Editing a minibinder against a Crp-type helix-turn-helix protein

A phenylalanine near the end of a helix marked the site on the target, an HTH Crp-type domain-containing protein from Methylobacterium. All structures and binding effects described here were computed, not measured.

Target sequence: MASAFIRRLKQAGPLSDLEQDVLLSLVVNPQDVAARQDIIGQHAAPVFLLMSGLACRYATLPDGTRRIAAFIIPGDLVGSSAGFTSGLPWHVGTLTRCSVAELSRPDLCTLTRTYPGIRCALRWLMQDELNRVRAWLLNDSQPSLQRVAHLLCELQARLEAVGLTGQGELSLSQADLADAAAISHVHVSRVLQTLFSERLVSLGHQKLTLTDVPRLRALAGFDPGYLAAGVAELAADDLLGGG

Starting binder, 94 residues: MEFEEEIAELFEKYAKALRKVPHSDAEEIVEILEDALDPDGEDSLNLAEFNYDFFQELVEYYEERYSGEDDEEFIEVLKEFVKELERKIEEAES

Here is the predicted structure of the unmutated complex.
């Protein structure tokens, strides 16, 4: 559980044993949150660490439909203040049963001022999220088959990077995937059945397994390079004296 | 006799039933049922479970937005399909 957090942050660069220990000391009293519920903090402007399960950032559009703008996996840090102050009605909610820890924003700020490795890792997390937002923006222009395939490939790659997917199994409902792809529930069902008939996925009760990841990536036009790009950018910033 | 044949017969039965229902979405659902049949049969149980989840969510969707008697027959046919499909899946898993 906590190892996904450290693995995630180590994608940005090395963390000393002391930095790892201090980060883990912030993870106190994880709480169970049932599926399909908003994650609510006890403090103003809370920061959440997802310990297990799958969550999302979403908004309810004026016509009452849900749009999912991001999947949140174990090891991710999520701030909730953007939903209250940005003029966009963003929320953070669970898609499965989750374990969630609320972290003190002042304590995080103190750690970023004290520990250079932690500061770089948290900057990388923000750049990584921005890169994924940009990738979703470009993906929204693709046909629905490519669009859904790309979302699945990205999620699988992210879970693999933190050691959580064994064989491409994803616990996604069809409704959640439809809302992430901005297509109807009926349409996502047709797309998934096409992927099944081409032997790219295996379908089952509330689970979906990617059975040929290389072929699915080719179909999606998925290049995982943007998931790794933050490492090089952060290192260049450090060398150029940005901090 | 064989599970995949039972599922194919069930899907065909309800595609025919839905063609008789005067609902604007019926033809699209019929196409999904006809397209969902597994030609090789090797993943029939997984396909059945996928369709069970889909149609159960679809029934919930229509029940939340249902506001007239014209929808009642359509929803009842879908509910019956989901119930029979669930039974077939439970028999195959036991």
């Amino acid at each position: 559980m906590a190892s996904a957090f450290i693995r995630r942050l180590k994608q940005a660069g090395p963390l000393s044993d002391l930095e790892q220990d201090v980060l883990l000391s912030l993870v106190v009293n994880p709480q169970d949150v049932a599926a399909r519920q908003d994650i609510i903090g006890q403090h103003a402007a809370p920061v959440f660490l997802l310990m297990s399960g799958l969550a999302c950032r979403y908004a309810t559009l004026p016509d009452g439909t849900r749009r999912i703008a991001a999947f949140i996996i174990p090891g991710d840090l999520v701030g909730s203040s953007a939903g209250f102050t940005s003029g966009l009605p963003w929320h953070v909610g669970t898609l499965t049963r989750c374990s969630v820890a609320e972290l003190s924003r002042p304590d995080l700020c103190t750690l970023t001022r004290t520990y250079p490795g932690i500061r770089c890792a948290l900057r990388w997390l923000m750049q990584d999220e921005l890169n994924r937002v940009r990738a979703w923006l470009l993906n929204d222009s693709q046909p629905s088959l490519q669009r859904v395939a790309h979302l699945l490939c990205e999620l699988q790659a992210r879970l693999e990077a933190v050691g959580l997917t064994g064989q491409g199994e994803l616990s996604l409902s069809q409704a959640d995937l439809a809302d992430a792809a901005a297509i109807s529930h009926v349409h996502v069902s047709r797309v998934l059945q096409t992927l099944f008939s081409e032997r790219l996925v295996s379908l089952g009760h509330q689970k979906l397994t990617l059975t040929d990841v290389p072929r699915l990536r080719a179909l999606a036009g998925f290049d995982p390079g943007y998931l790794a790009a933050g490492v090089a950018e952060l290192a260049a910033d450090d060398l150029l004296g940005g901090g | 006799m064989e599970f995949e044949e039972e599922i194919a017969e069930l899907f065909e039965k309800y595609a025919k039933a839905l063609r008789k229902v005067p609902h604007s979405d019926a033809e699209e659902i019929v196409e999904i049922l006809e397209d969902a049949l597994d030609p090789d049969g090797e993943d029939s149980l997984n396909l059945a479970e996928f369709n069970y989840d889909f149609f159960q969510e679809l029934v919930e969707y229509y029940e939340e937005r249902y506001s007239g008697e014209d929808d009642e027959e359509f929803i009842e046919v879908l509910k019956e399909f989901v119930k029979e499909l669930e039974r077939k899946i439970e028999e195959a898993e036991s």

The binder's second and third helices, and the loop between them, faced the target's Phe196 and its surroundings. Each variant was made from and compared with the parent, the best design at that point. Edited residues always belonged to the binder.

1. For Glu57 to Gln, the predicted binding verdict was unfavorable. In helix 3, Glu57 had lain against the target's His185 and hydrogen-bonded to it. The variant could not be placed with confidence, hinting that a neutral amide was a poor substitute for the carboxylate.

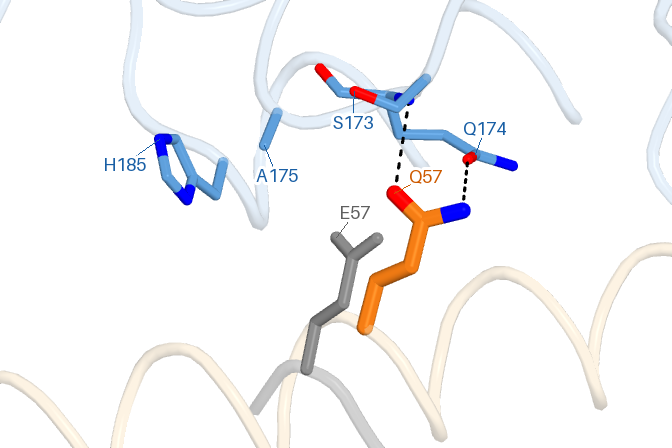
Glu57 to Gln near target Gln174 and His185, with the old side chain gray, the new one orange and target residues blue. Dashes in these pictures mark polar contacts in a single prediction; the text follows the consensus of the predictions, so the two can differ.

2. Introducing Pro39 to Ile was predicted to leave binding about intact. This loop position went from no lasting contact to touching the target's Phe196, while binder Asp53 stopped resting against His205. The added nonpolar contact brought no net benefit, and the parent stayed.

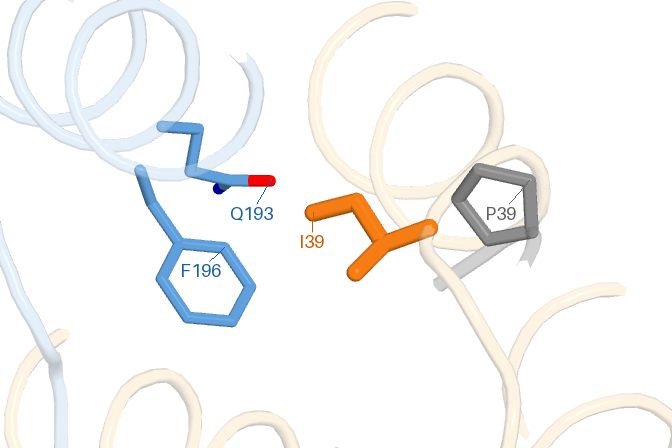
Pro39 to Ile, with target Gln193 and Phe196.

3. Leu47 to Tyr with Glu49 to Ala left the modelled complex about as stable. Both sat in helix 3. Tyrosine kept leucine's contact with the target's Phe196 and added Leu203, and alanine still met His205. Binder Asp43 lost Phe196 and Phe50 lost Gln193, perhaps offsetting the gain.

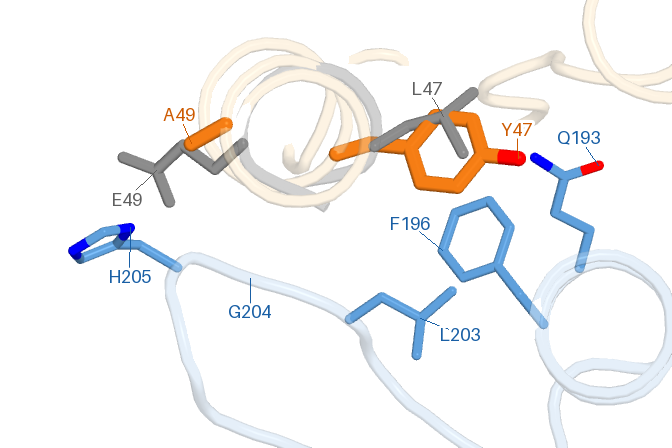
Leu47 to Tyr and Glu49 to Ala, with target Phe196, Leu203 and His205.

4. Per the model, Leu58 to Ser moved binding upward. The helix 3 leucine had only grazed the target's Val186, and serine only grazed His185. Binder Ile32 lost Val186 and Glu49 lost His205, so the contacts did not explain the improvement. This variant became the parent.

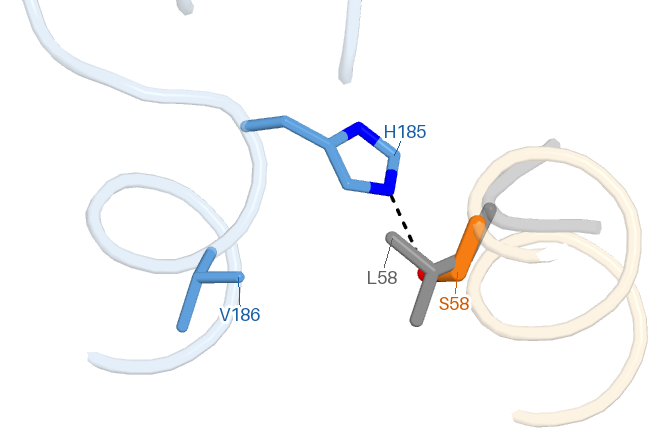
Leu58 to Ser, with target His185 and Val186.

5. The computed verdict on Glu28 to Arg was unfavorable. Glu28, in helix 2, had rested against the target's Val186, and the variant had no reliable placement. A long, positive side chain may have been unwelcome so near the target's Arg190.

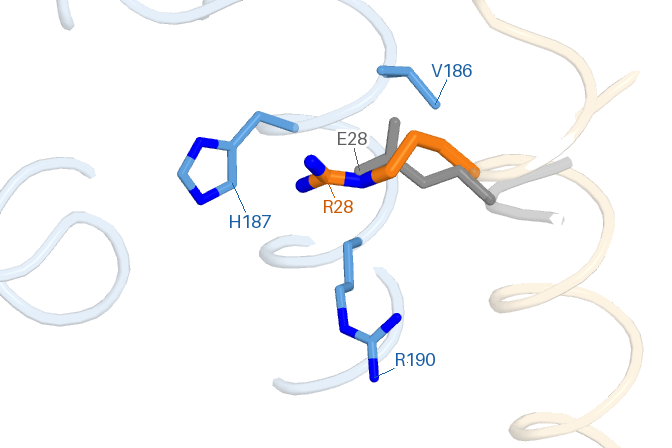
Glu28 to Arg, with target Val186, His187 and Arg190.

6. Introducing Phe50 to Ile with Ser58 to Gly sharply lowered predicted binding. Phe50 had nestled among the target's Leu192, Gln193 and Leu203, whereas Ser58 merely brushed His185. No dependable binding arrangement emerged. Isoleucine may have filled the ring's space poorly, or glycine may have loosened helix 3; the pairing left this open.

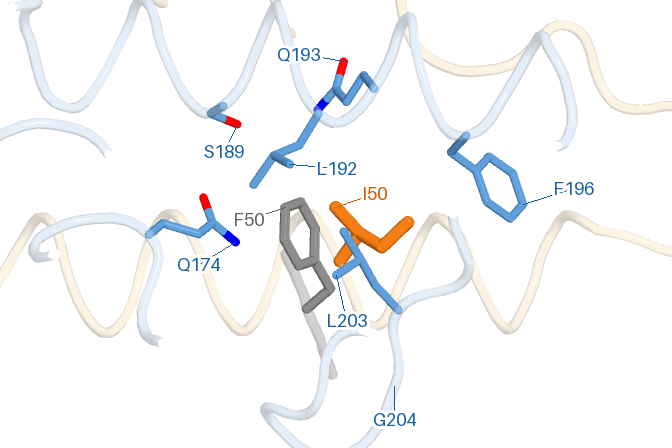
Phe50 to Ile, with target Leu192, Gln193, Phe196 and Leu203.

7. Asp35 to Gln left the computed complex essentially as stable. The helix 2 aspartate had no persistent partner, and the longer glutamine just reached the target's Arg190 and Gln193. Binder Ile32 regained Val186 while Phe50 lost Gln193, apparently an even trade.

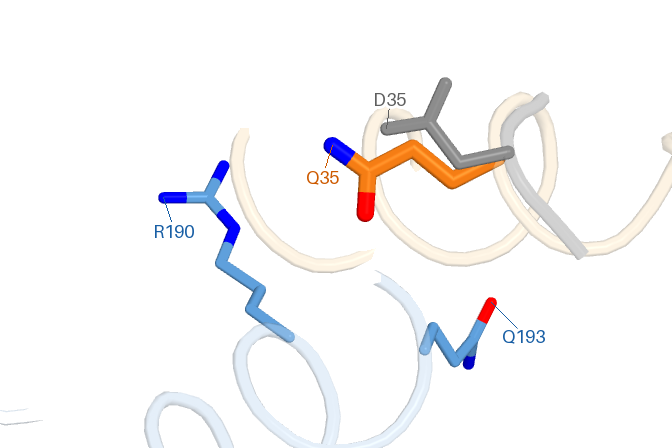
Asp35 to Gln, with target Arg190 and Gln193.

8. In the model, Phe54 to Glu drove binding far downward. The helix 3 ring had lain against the target's Gln174, His185 and Ser189, and the variant's position was uncertain. Although those neighbors were polar, burying a charge among them probably cost more than burying a nonpolar group.

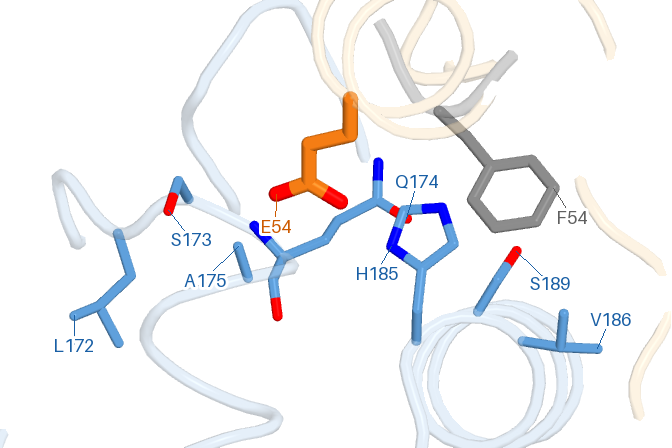
Phe54 to Glu, with the variant laid onto the earlier design's pose beside target Gln174, His185 and Ser189.

9. For Asp53 to His, the predicted verdict was favorable. From helix 3, aspartate had touched only the target's His205. Histidine also covered Leu203 and Gly204, and binder Phe50 gained Ser202. The flat ring likely suited this strand surface better than a short acid did. The edit was carried forward.

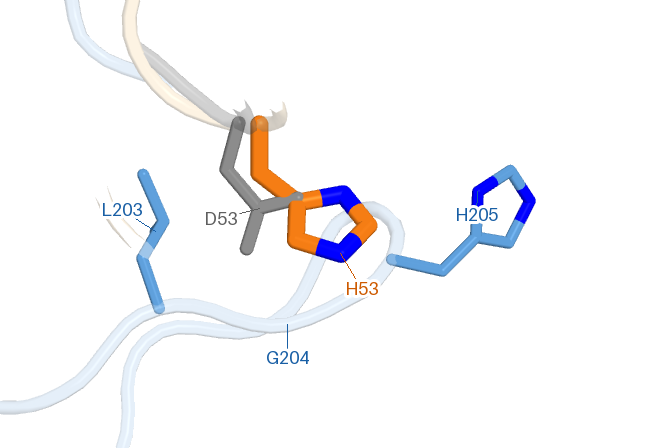
Asp53 to His, with the old binder laid onto the new pose beside target Leu203, Gly204 and His205.

10. Introducing Phe55 to Ser with Tyr61 to Phe was predicted to lower binding greatly. In helix 3, Phe55 had skimmed the target's Gln193 and Tyr61 had leaned on His185. The variant could not be positioned reliably. Losing Phe55 might have undermined the binder's own core, or the tyrosine hydroxyl might have mattered, but neither edit was tested alone.

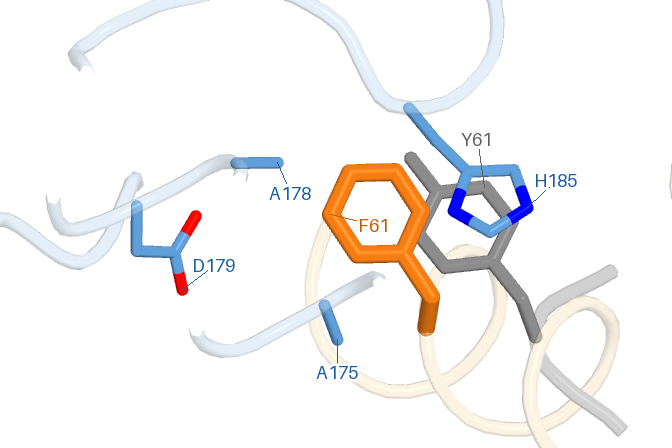
Tyr61 to Phe, with target Ala175, Asp179 and His185.

11. Glu42 to Ile stabilized the modelled complex. The loop gave up a salt bridge to the target's Arg199, and isoleucine settled against Phe196, Ser197 and Arg199. The backbone at binder Asp40 and Gly41 gained hydrogen bonds to Arg199. Covering the ring while still engaging the arginine seemed to outweigh the ion pair, and this became the parent.

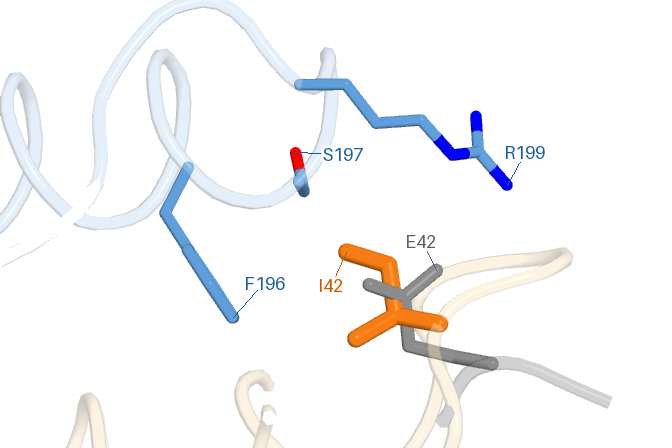
Glu42 to Ile, with target Phe196, Ser197 and Arg199.

12. Per the model, Arg65 to Lys moved binding neither up nor down. The helix 3 arginine had sat near the like charge of the target's Arg66, whereas lysine had no regular contact. Any relief from repulsion may have been balanced by binder Gly41 losing its hydrogen bond to Arg199.

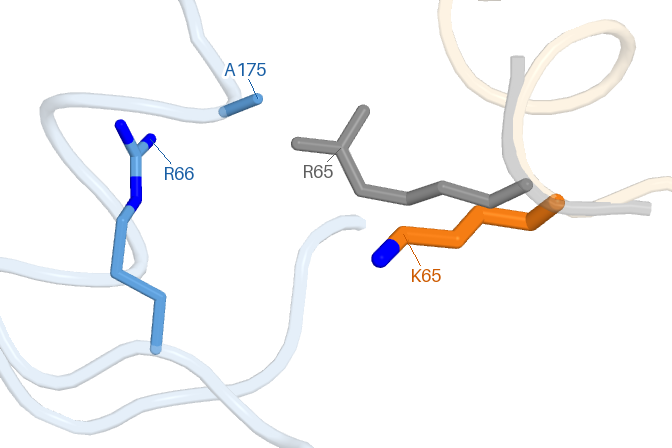
Arg65 to Lys, with target Arg66 and Ala175.

13. For Phe50 to Trp with His53 to Asp, the computed verdict was unfavorable. Tryptophan kept the old ring's contacts, added the target's Leu192, Val201 and Leu208, and hydrogen-bonded to Gln193. Aspartate kept Leu203 but lost Gly204 and His205, and binder Phe54 lost Leu203. Undoing the earlier histidine gain could have explained the decline, so tryptophan's own effect remained unknown.

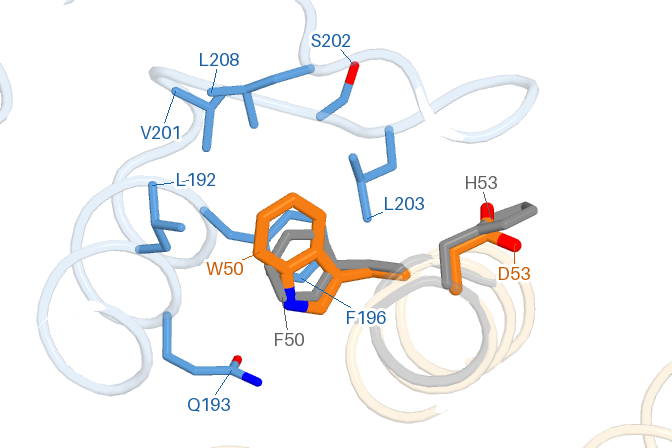
Phe50 to Trp and His53 to Asp, with target Leu192, Gln193, Phe196 and Leu203.

14. Introducing Phe54 to Leu with Glu60 to Gln raised predicted binding greatly. Leucine kept the backbone hydrogen bond to the target's Gln174 and the contacts with Gln174, Ser189 and Leu203, exchanging Gln193 for Leu192. Position 60, also in helix 3, had no stable contact either way. Binder Phe50 gained Leu192 and Glu28 hydrogen-bonded to His187, while Ile32's backbone replaced Asn51 in bonding to Gln193. A smaller nonpolar side chain may have let the helices seat better, though neither edit was isolated. Both were kept.

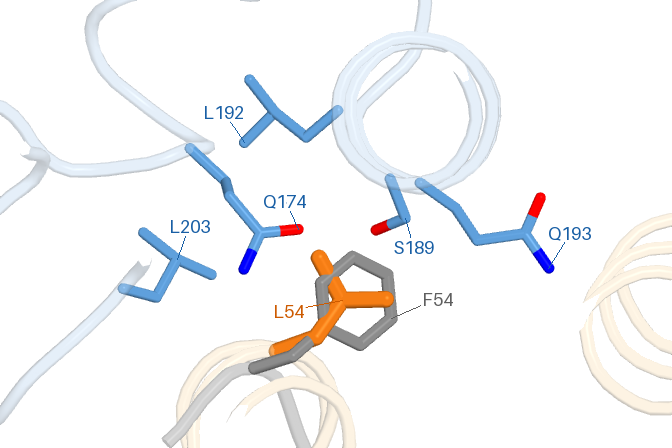
Phe54 to Leu, with target Gln174, Ser189, Leu192 and Leu203.

15. Asp25 to Leu left the predicted stability of the complex about unchanged. Either side chain reached the target's Val186 from helix 2. Binder Ser58 gained a hydrogen bond to Ser189 and Tyr61 met Ala175, but Glu28 lost its bond to His187. The parent was retained.

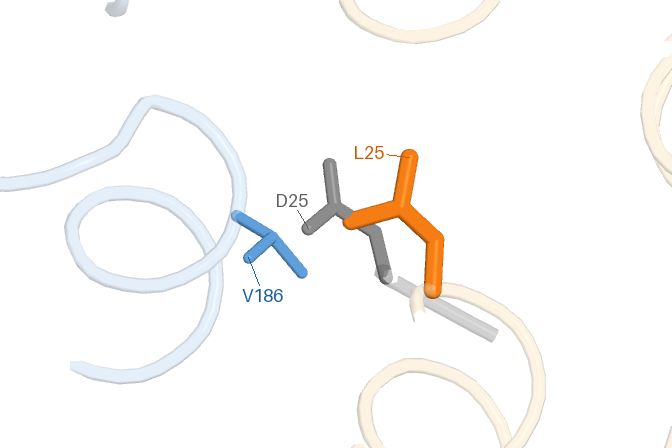
Asp25 to Leu, with target Val186.

16. After Ala36 to Gly, modelled binding held roughly level. Both residues made only glancing contact with the target's Gln193 from helix 2. Binder Asp40 lost its backbone bond to Arg199 and Phe50 lost Ser202, at no evident cost.

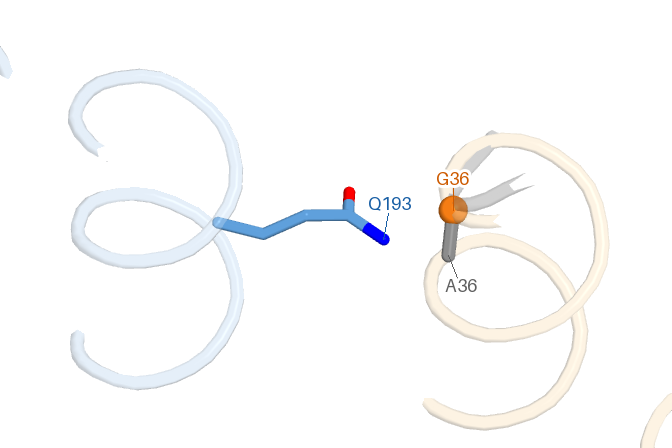
Ala36 to Gly, with target Gln193.

17. For Ile42 to Val, the predicted verdict was neutral. The shorter loop side chain lost the target's Ser197 but still met Phe196, suggesting that covering the ring was the more useful contact. Isoleucine stayed.

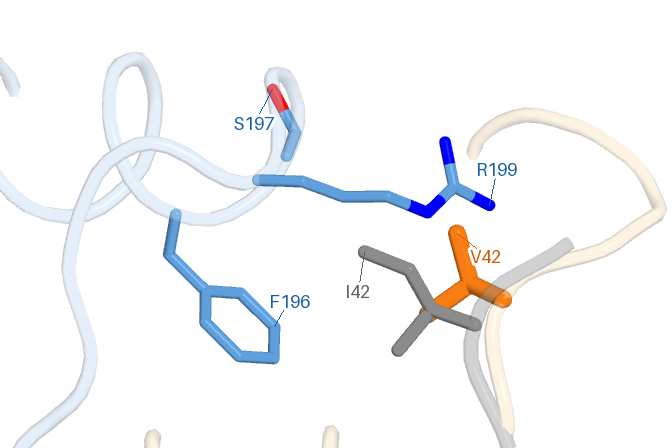
Ile42 to Val, with target Phe196, Ser197 and Arg199.

The best design was variant 14, carrying Glu42 to Ile, Asp53 to His, Phe54 to Leu, Leu58 to Ser and Glu60 to Gln. Its interface was modelled with confidence, and it was predicted to bind far better than the starting binder.

Final sequence: MEFEEEIAELFEKYAKALRKVPHSDAEEIVEILEDALDPDGIDSLNLAEFNYHLFQESVQYYEERYSGEDDEEFIEVLKEFVKELERKIEEAES

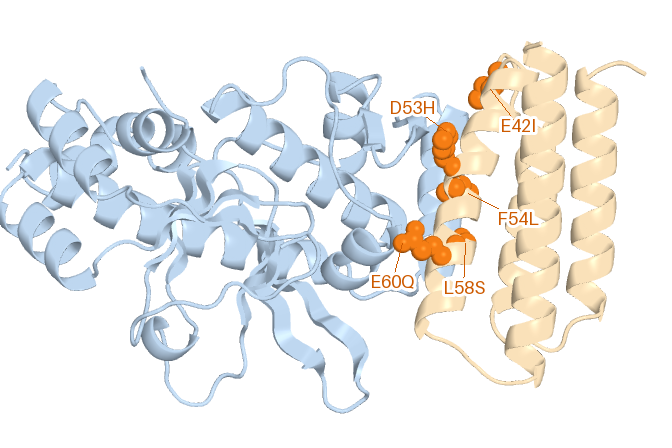
The whole final complex, with the target pale blue, the binder pale orange and side chains that differ from the start as orange spheres.

Overall, the predictions favored a nonpolar center in helix 3. Binder Phe50 lay among the target's Leu192, Gln193, Phe196 and Leu203, with Leu54 beside it against Gln174, Ser189 and Leu192. They also favored histidine at binder position 53 over the target's Leu203 to His205, and isoleucine or valine at 42 against Phe196.

Around that center, the preferred design was more polar. Binder Glu28 and Glu31 engaged the target's His187 and Arg190, with Ile32 alongside. Glu57 met Gln174, Tyr61 leaned on His185, the loop backbone bonded to Arg199, and serine did better than leucine at 58.

The predictions argued against an acid at binder position 54, arginine at 28 and glutamine at 57. The paired edits that replaced Phe50, or Phe55 and Tyr61, also fared poorly, though no single edit could be blamed. Extra nonpolar bulk at 25 or 39 brought no computed benefit.